# Swapping residues in a minibinder against HypA

The target was the hydrogenase maturation nickel metallochaperone HypA from Corynebacterium.

Target sequence: MVAVHEVALATQLAKIVARAADGRRVLVVRLQVGALRQVVPQTLQFAWRFVTKDTVLGGAELQVDWIDLTIRCPAGHESSSGDPFDRICPTCGQTGSTIRGDEFRVIDIDVDSP

Starting binder: QRRRIRIPKAANRFAEVSIEDFARENSIAEMREAMFFVLEMNRGYLSERDERRLRRLIERGESKEEAKRVMIAMDRIIRRAFRRANQ

This is the structural model for those sequences.
């Protein structure tokens, strides 16, 4: 349910951003998104423009910082994958634990203060 | 003056929203508009065949039940295309 998912996420994102901005004009929103979240960045950026266009947040740019899946196996090997369902260490074949890729987090915003 | 405001982790709370919740809160026209915007943003990695098919489905949706089915189909097609583009 990705398209609805991105619109729902963008709506919640707008609430967080508006609260943090506290009446100031928002220029840029920086968001970390991990591969395990199964978000399409272009869809999320468009959803952001859609939900904010007729609000005080209109025109604010959503910057997505994509975080690839990174796993670490019991032997200490780290590997990265574009496939969110592949946690097998390519070096030793053991199943790894996720150390990066589950992020969905607003890092900061840039605002314009008069 | 441009300022940067850090967002604390505690403020980063996101709830799951189902397609049923979205359909409850929006009109058929609003659902259709949202789907067209999503389609336009993702045209670059959709085939012309998939784009045309999705556009027809969005235009034909006359009920919320039909619109929900189109949203599910669009989600599946776009995710597949995005994964292909990033391999």
């Amino acid at each position: 349910m990705v398209a609805v998912h991105e619109v729902a996420l963008a709506t919640q994102l707008a609430k967080i951003v508006a609260r943090a901005a506290d009446g100031r004009r928002v220029l840029v929103v920086r968001l970390q998104v991990g591969a395990l979240r199964q978000v399409v960045p272009q869809t999320l950026q468009f959803a952001w423009r859609f939900v904010t266009k007729d609000t005080v947040l209109g025109g604010a740019e959503l910057q997505v910082d994509w975080i690839d899946l990174t796993i670490r196996c019991p032997a200490g090997h780290e590997s990265s994958s574009g496939d969110p369902f592949d946690r097998i260490c390519p070096t030793c074949g053991q199943t790894g634990s996720t150390i990066r890729g589950d992020e969905f987090r607003v890092i900061d915003i840039d605002v314009d203060s008069p | 003056q441009r300022r940067r405001i850090r967002i604390p982790k505690a403020a980063n709370r996101f709830a799951e929203v189902s397609i049923e919740d979205f359909a409850r809160e929006n009109s058929i026209a609003e659902m259709r508009e949202a789907m067209f915007f999503v389609l336009e943003m993702n045209r670059g990695y959709l085939s012309e065949r998939d784009e045309r098919r999705l556009r027809r489905l969005i235009e034909r949706g006359e009920s919320k039940e039909e619109a929900k089915r189109v949203m599910i189909a669009m989600d599946r097609i776009i995710r597949r295309a995005f994964r292909r583009a990033n391999q």

All structures and effects on binding here were computed by a prediction model, and none was measured.

## Variant 1: F14S, E16S, I78L

In the starting binder, the first reference, loop residue Phe14 lay against the target's Leu9, Gln12, Leu13, Ile16 and Phe104. Nearby Glu16 grazed target His5, and Ile78 in helix 4 grazed target Val40 and Thr43.

Computed binding went up, and this became the reference. The binder shifted: Ser14 kept only faint contacts, Ser16 hydrogen-bonded to target Arg37, and Leu78 brushed target Met1 and Val2. Binder Ala15 and Val17 took over contact with target Phe104 and Leu9, so removing the ring may have let the loop settle differently.

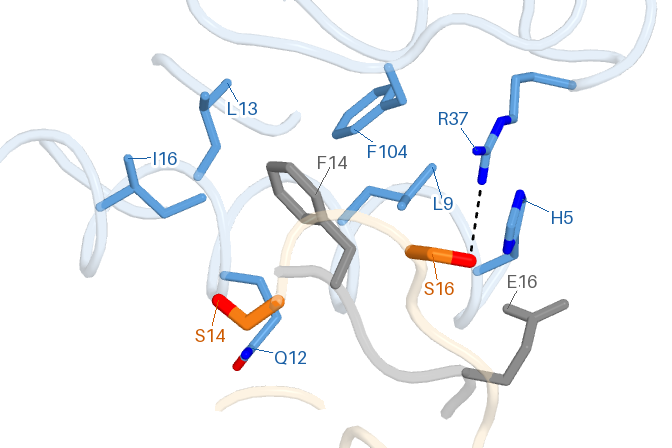
F14S and E16S, with old side chains in gray, new ones in orange, and target residues including Gln12, Arg37 and Phe104 in blue. Here and below, any dashes link polar atoms that lie close in one sampled model; the description keeps to bonds found in a majority of the models.

## Variant 2: S14F, F37W

Ser14, lightly touching target Gln12 and Ile16, reverted to phenylalanine. Phe37 in helix 2, packed against target Val7, Phe50 and Val51, became tryptophan.

Predicted binding was far weaker. The binder could not be placed reliably, leaving no contacts to explain the result or separate the swaps.

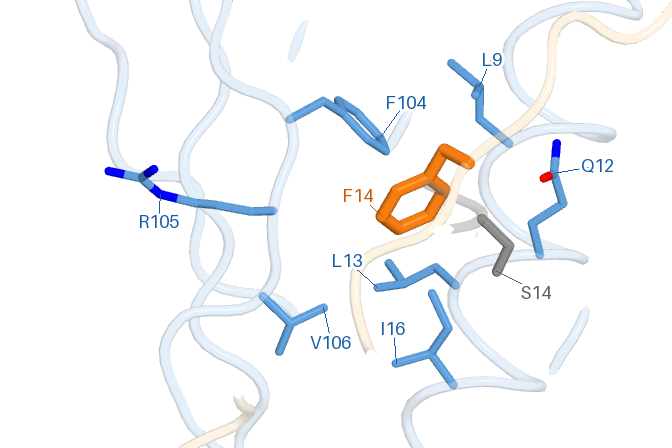
S14F near target Leu9, Gln12, Ile16 and Phe104.

## Variant 3: S14F, M41E

The same reversion came with a swap of Met41 in helix 2, which rested on target Val2, Phe46 and Phe50.

Computed binding fell sharply, again without a trustworthy pose. Burying glutamate among those nonpolar residues would probably be costly, although the shared S14F swap was also a suspect.

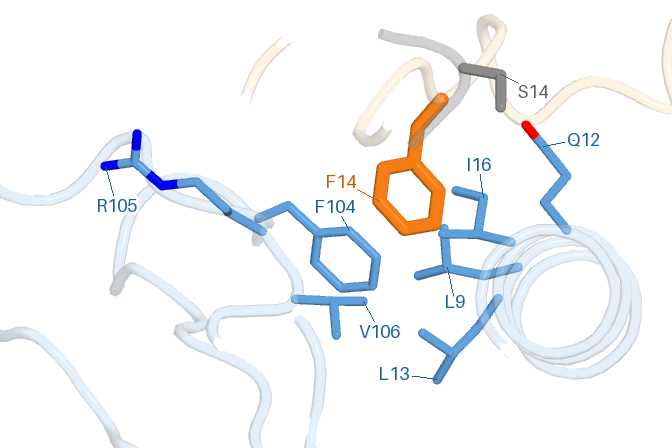
S14F beside target Leu13, Ile16, Phe104 and Val106.

## Variant 4: Q1G, S18P, F22M

Gln1 began the binder's strand, its backbone hydrogen-bonding to target Asp112 and Ser113. In helix 1, Ser18 had no lasting contact, while Phe22 covered target Ala8, Thr11 and Gln12.

The variant was inferior by the score. Gly1 kept only the bond to target Ser113, Pro18 found no steady partner, and Met22 reached only target Ala8. Reduced coverage of the target helix may have contributed.

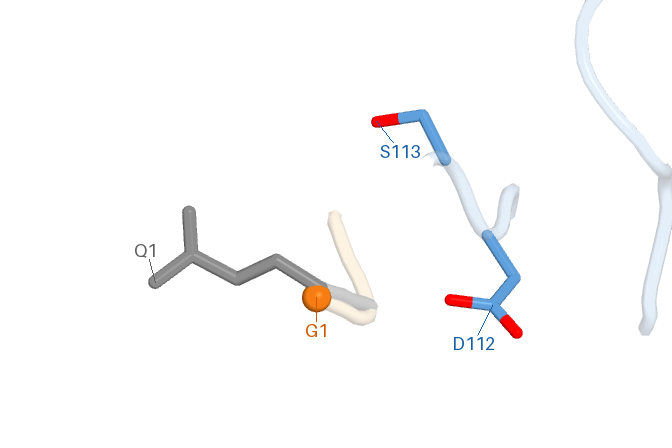
Q1G with target Asp112 and Ser113.

## Variant 5: S18P, E30R

The unengaged Ser18 again became proline, this time with a charge reversal at Glu30 in helix 2, which had formed a salt bridge with target Lys15.

The modelled interface improved greatly, and both swaps were carried forward. Pro18 now nestled against target His5, Ala8, Leu9 and Gln12, and binder Arg30 lay on target Phe50. Binder Ser14 and Ser16 also gained hydrogen bonds to target Gln12. Proline can stiffen the start of a helix while offering a compact nonpolar surface, but it had made no such contacts in variant 4, so its fit apparently depended on the accompanying swaps.

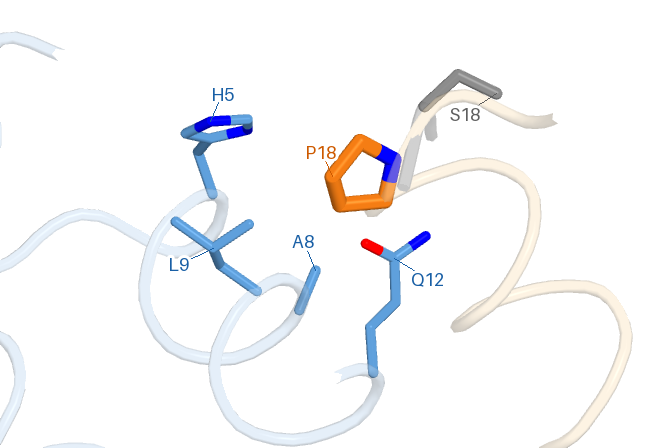
S18P against target His5, Ala8, Leu9 and Gln12, with the old binder overlaid on the new pose.

## Variant 6: R3Q, V38A

Strand residue Arg3 paired its backbone with target Val111 and sat near the like-charged target Arg24. Val38 in helix 2 contacted target Val2, Ala3 and Val4.

The predicted effect was strongly negative. Gln3 kept the pairing and added packing on target Val111, whereas Ala38 lost target Val2, and helix 4 lost contacts with target Met1 and Ala3. Looser packing around the target's N-terminus seemed the likelier cause.

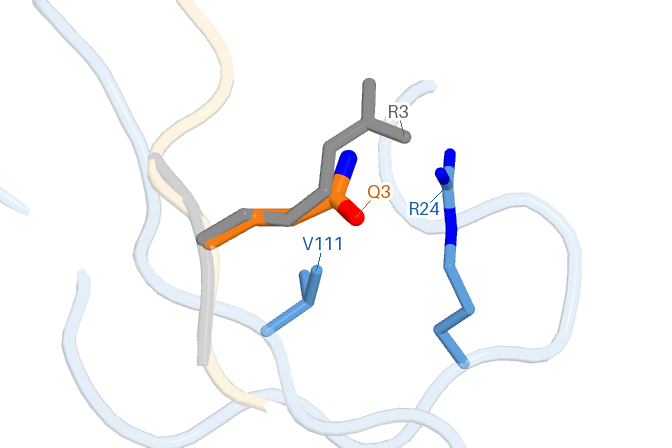
R3Q between target Arg24 and Val111.

## Variant 7: R4A, D21E

Strand residue Arg4 touched target Asp108 and formed a salt bridge with target Asp110, close to the target's own Arg30. Asp21 in helix 1 hydrogen-bonded to target Gln12.

Computed binding held about level, and the reference stayed. Ala4 gave up its salt bridge, while Glu21 kept the hydrogen bond and added a bridge to target Lys15. The changes may have cancelled, or neither mattered much.

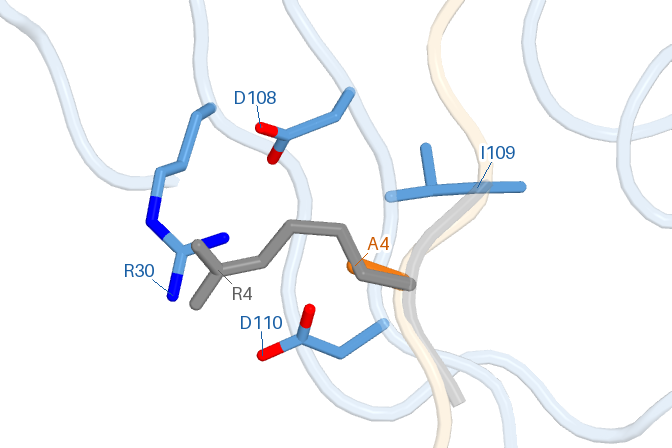
R4A near target Arg30, Asp108 and Asp110.

## Variant 8: R30K, M41D

Both swaps fell in helix 2, where Arg30 leaned on target Phe50 and Met41 on target Val2 and Phe46.

Predicted binding was much weaker. Lys30 made no stable contact. Asp41 stayed against the same nonpolar residues and hydrogen-bonded to the backbone of target Val2, which probably did not repay the cost of stripping water from a carboxylate. That reading also fitted M41E, though neither acid was tested alone.

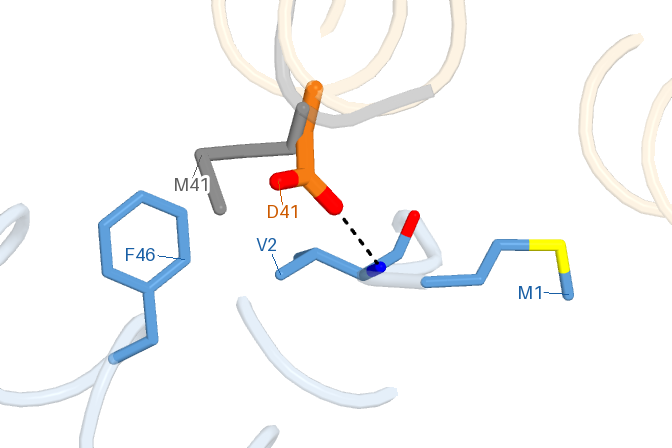
M41D with target Met1, Val2 and Phe46.

## Variant 9: N26V, F37W

Loop residue Asn26 only skimmed target Thr11, while Phe37 sat against target Val7, Ala47 and Phe50.

This variant was superior by the score and became the reference. Val26 had no steady target contact, but Trp37 kept the old partners and added target Val2 and Phe46. The larger ring plausibly filled this hydrophobic patch better, although Val26 could have helped indirectly. In hindsight, S14F looked the likelier problem in variant 2.

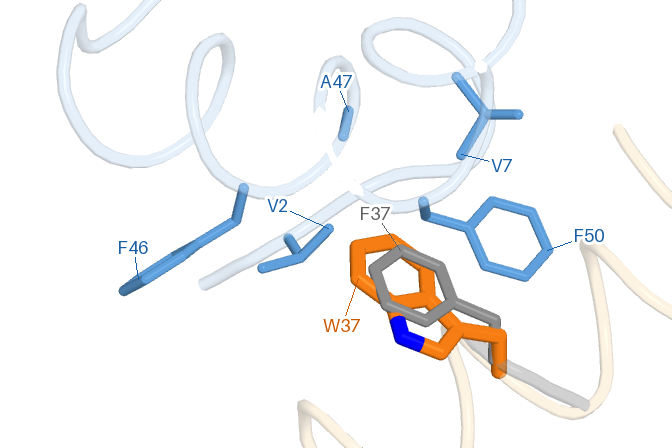
F37W among target Val2, Val7, Phe46, Ala47 and Phe50.

## Variant 10: A34M, D75N

Ala34 in helix 2 touched target Phe50. Asp75 in helix 4 lay against target Ala3 and Val4 and hydrogen-bonded to the backbone of target Val4 and His5.

The modelled interface deteriorated badly. Met34 added target Val7, but Asn75 lost the hydrogen bonds, and binder Pro18 came away from target His5, Ala8 and Leu9. Aspartate probably capped the exposed backbone NH groups at the start of the target helix. Losing that cap or crowding position 34 could have displaced the binder.

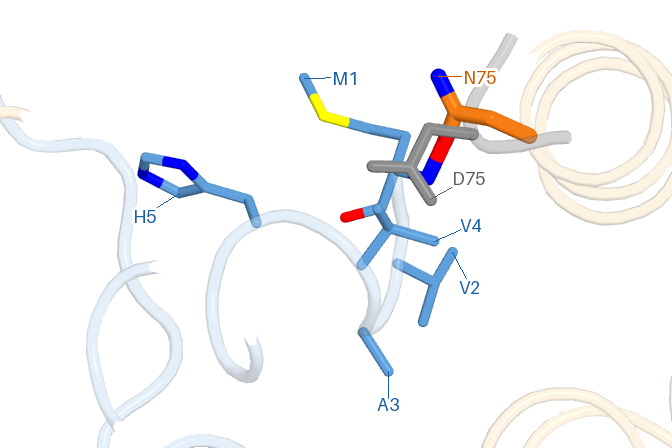
D75N beside target Met1 through His5.

## Variant 11: Q1N, R3W, P18F

Gln1 and Arg3 made backbone bonds along target Val111 to Ser113, and Pro18 fitted against target His5, Ala8, Leu9 and Gln12.

Computed binding went down steeply. The strand bonds survived, and Trp3 packed against target Arg24 and Val111, but Phe18 retained only target Ala8 and Leu9. The site may have suited proline's small, rigid ring better than a projecting aromatic one.

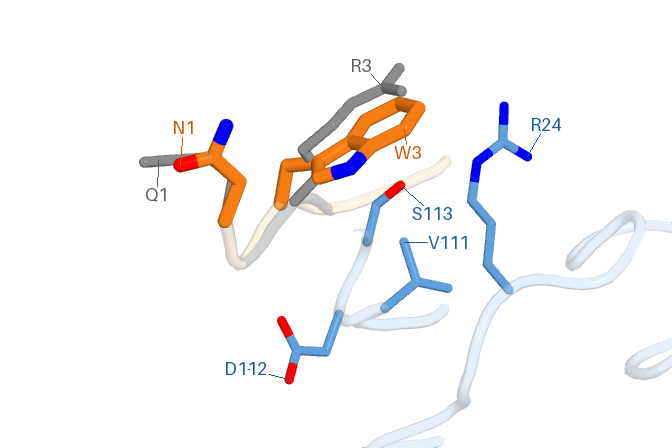
R3W and Q1N with target Arg24, Val111, Asp112 and Ser113.

## Variant 12: I5F, F82M

Strand residue Ile5 paired with the backbone of target Ile109 and touched target Val111. Phe82 in helix 4 rested on target Met1.

The predicted effect was negative. Both new residues kept those contacts, and Phe5 even reached target Arg24, so the contacts did not explain the loss.

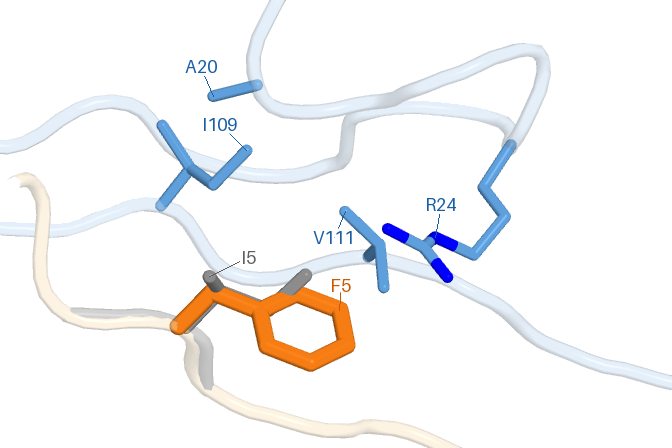
I5F near target Ala20, Arg24, Ile109 and Val111.

## Variant 13: D21S, Y45F

Asp21 held its hydrogen bond to target Gln12, while Tyr45 in helix 2 scarcely reached target Met1.

Predicted binding was essentially unchanged, and neither swap was kept. Ser21 lost the bond, while Phe45 packed more closely on target Met1. A small polar loss may have balanced a small nonpolar gain.

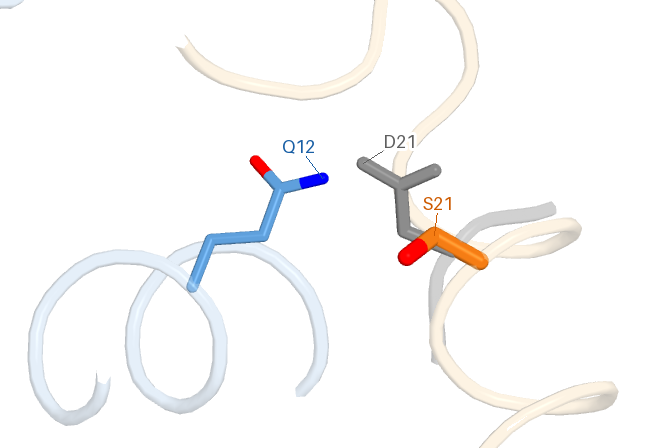
D21S next to target Gln12.

## Variant 14: R3K, R79K

Lysine replaced both Arg3, which paired with target Val111 near target Arg24, and Arg79 in helix 4, which lay on target Met1.

By the score this was about a tie, so the reference stood. Lys3 preserved both the backbone bond and the nearby like charge. Lys79 only brushed target Met1, suggesting that this contact contributed little.

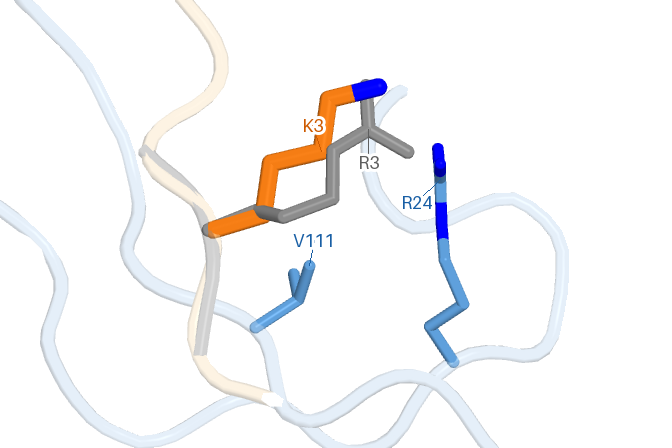
R3K with target Arg24 and Val111.

## Variant 15: F22M, D75Q

Phe22 now covered target Val7, Ala8 and Thr11, and Asp75 bonded to the backbone of target Val4 and His5.

The predicted effect was roughly neutral, leaving the reference in place. Met22 kept the same partners, and Gln75 kept the hydrogen bonds. Position 75 thus appeared to need a well-placed acceptor more than a negative charge.

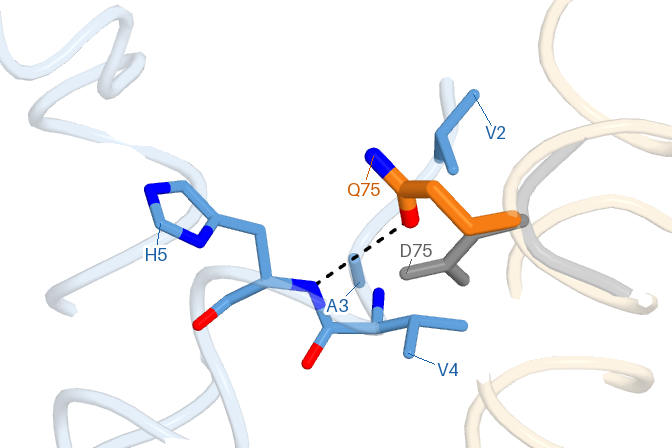
D75Q beside target Val2, Ala3, Val4 and His5.

## Variant 16: R4P, I19M, D75E

Arg4 engaged target Asp108 and Asp110, Ile19 in helix 1 touched target His5, and Asp75 held the start of the target helix.

The variant was far inferior by the score. Pro4 lost the salt bridge, Met19 moved to target Val4, and Glu75 lost the backbone bonds despite retaining the charge. That loss echoed variant 10, but proline also tends to distort strands, so the blame could not be assigned.

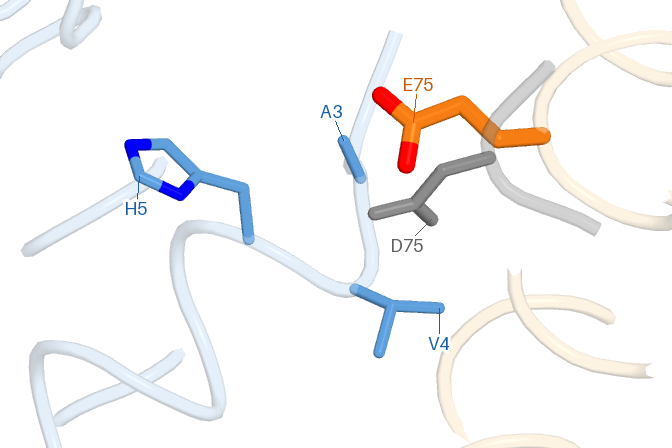
D75E near target Ala3, Val4 and His5.

## Variant 17: R3F, R6Y, F82N

On the strand, Arg3 paired with target Val111, and Arg6 grazed target Ile107 and Asp108. Phe82 contacted target Met1.

Predicted binding was weaker. Phe3 packed against target Arg24, Val111 and Ser113, Tyr6 against target Asp108, and Asn82 stayed on target Met1. However, binder Pro18 and Asp21 both lost target Gln12, which may have outweighed the added strand packing.

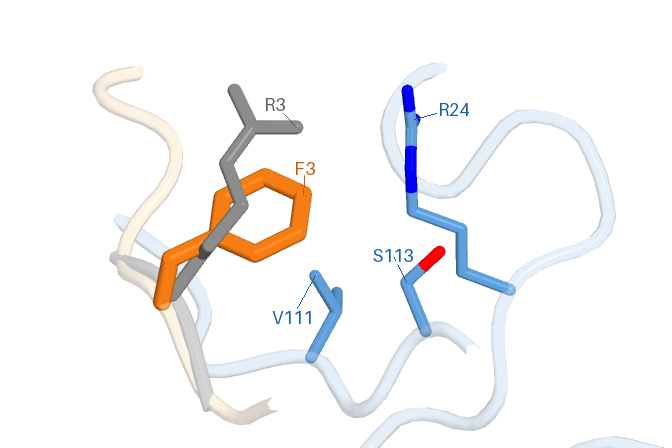
R3F among target Arg24, Val111 and Ser113.

## Variant 18: I7E, P18L

Ile7, just past the strand, packed against target Val106, Ile107 and Asp108 and shared a backbone bond with target Ile107. Pro18 sat on target His5, Ala8, Leu9 and Gln12.

Computed binding dropped heavily. Glu7 kept only the backbone bond, Leu18 touched only target Leu9, and binder Asn12 lost target Arg105 and Val106. A charge at a nonpolar site and a poorer fit on the helix probably both hurt.

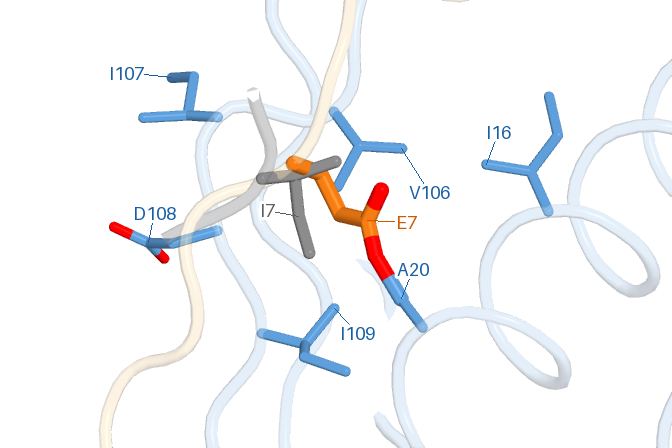
I7E near target Ile16, Val106, Ile107 and Asp108.

## What the predictions favored against HypA

The best design was variant 9, carrying F14S, E16S, S18P, N26V, E30R, F37W and I78L. Its interface was confidently modelled, and its predicted binding was far stronger than the starting binder's.

Final binder: QRRRIRIPKAANRSASVPIEDFAREVSIARMREAMFWVLEMNRGYLSERDERRLRRLIERGESKEEAKRVMIAMDRILRRAFRRANQ

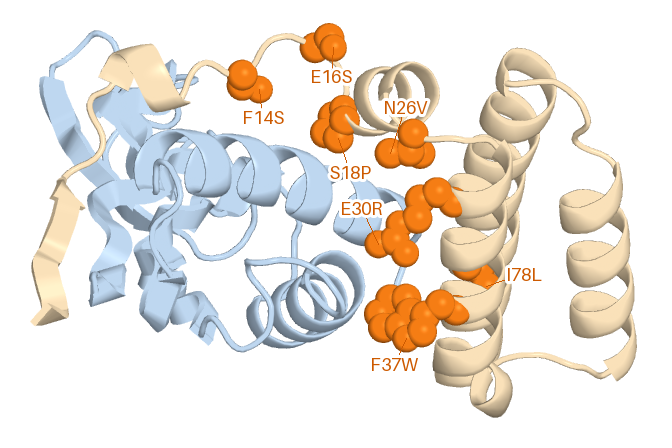
The final complex, with the target in pale blue, the binder in pale orange and the changed side chains as orange spheres.

Because swaps always came in groups, preferences at single positions remained inferences. Along the target strand from Ile107 to Ser113, the predictions favored backbone pairing supported by aliphatic side chains at binder Ile5 and Ile7. Aromatics at binder positions 3, 5 and 6 added contacts, but appeared only in variants with weaker predicted binding.

On the target's first helix, they favored a compact proline at binder position 18, a nonpolar residue at 22, and an acceptor at 75 that reached the backbone of target Val4 and His5, as aspartate and glutamine did. Across the target's N-terminal residues, Phe46 and Phe50, they favored hydrophobic bulk from binder Trp37, Val38 and Met41, with binder Arg30 at the edge and Phe82 on target Met1.

Binder positions 21, 45 and 79 tolerated the changes tried. The predictions argued against acids at 7 or 41, alanine at 38, bulky replacements for Pro18, proline in the strand, restoring Phe14, and swaps at 75 that gave up the backbone hydrogen bonds.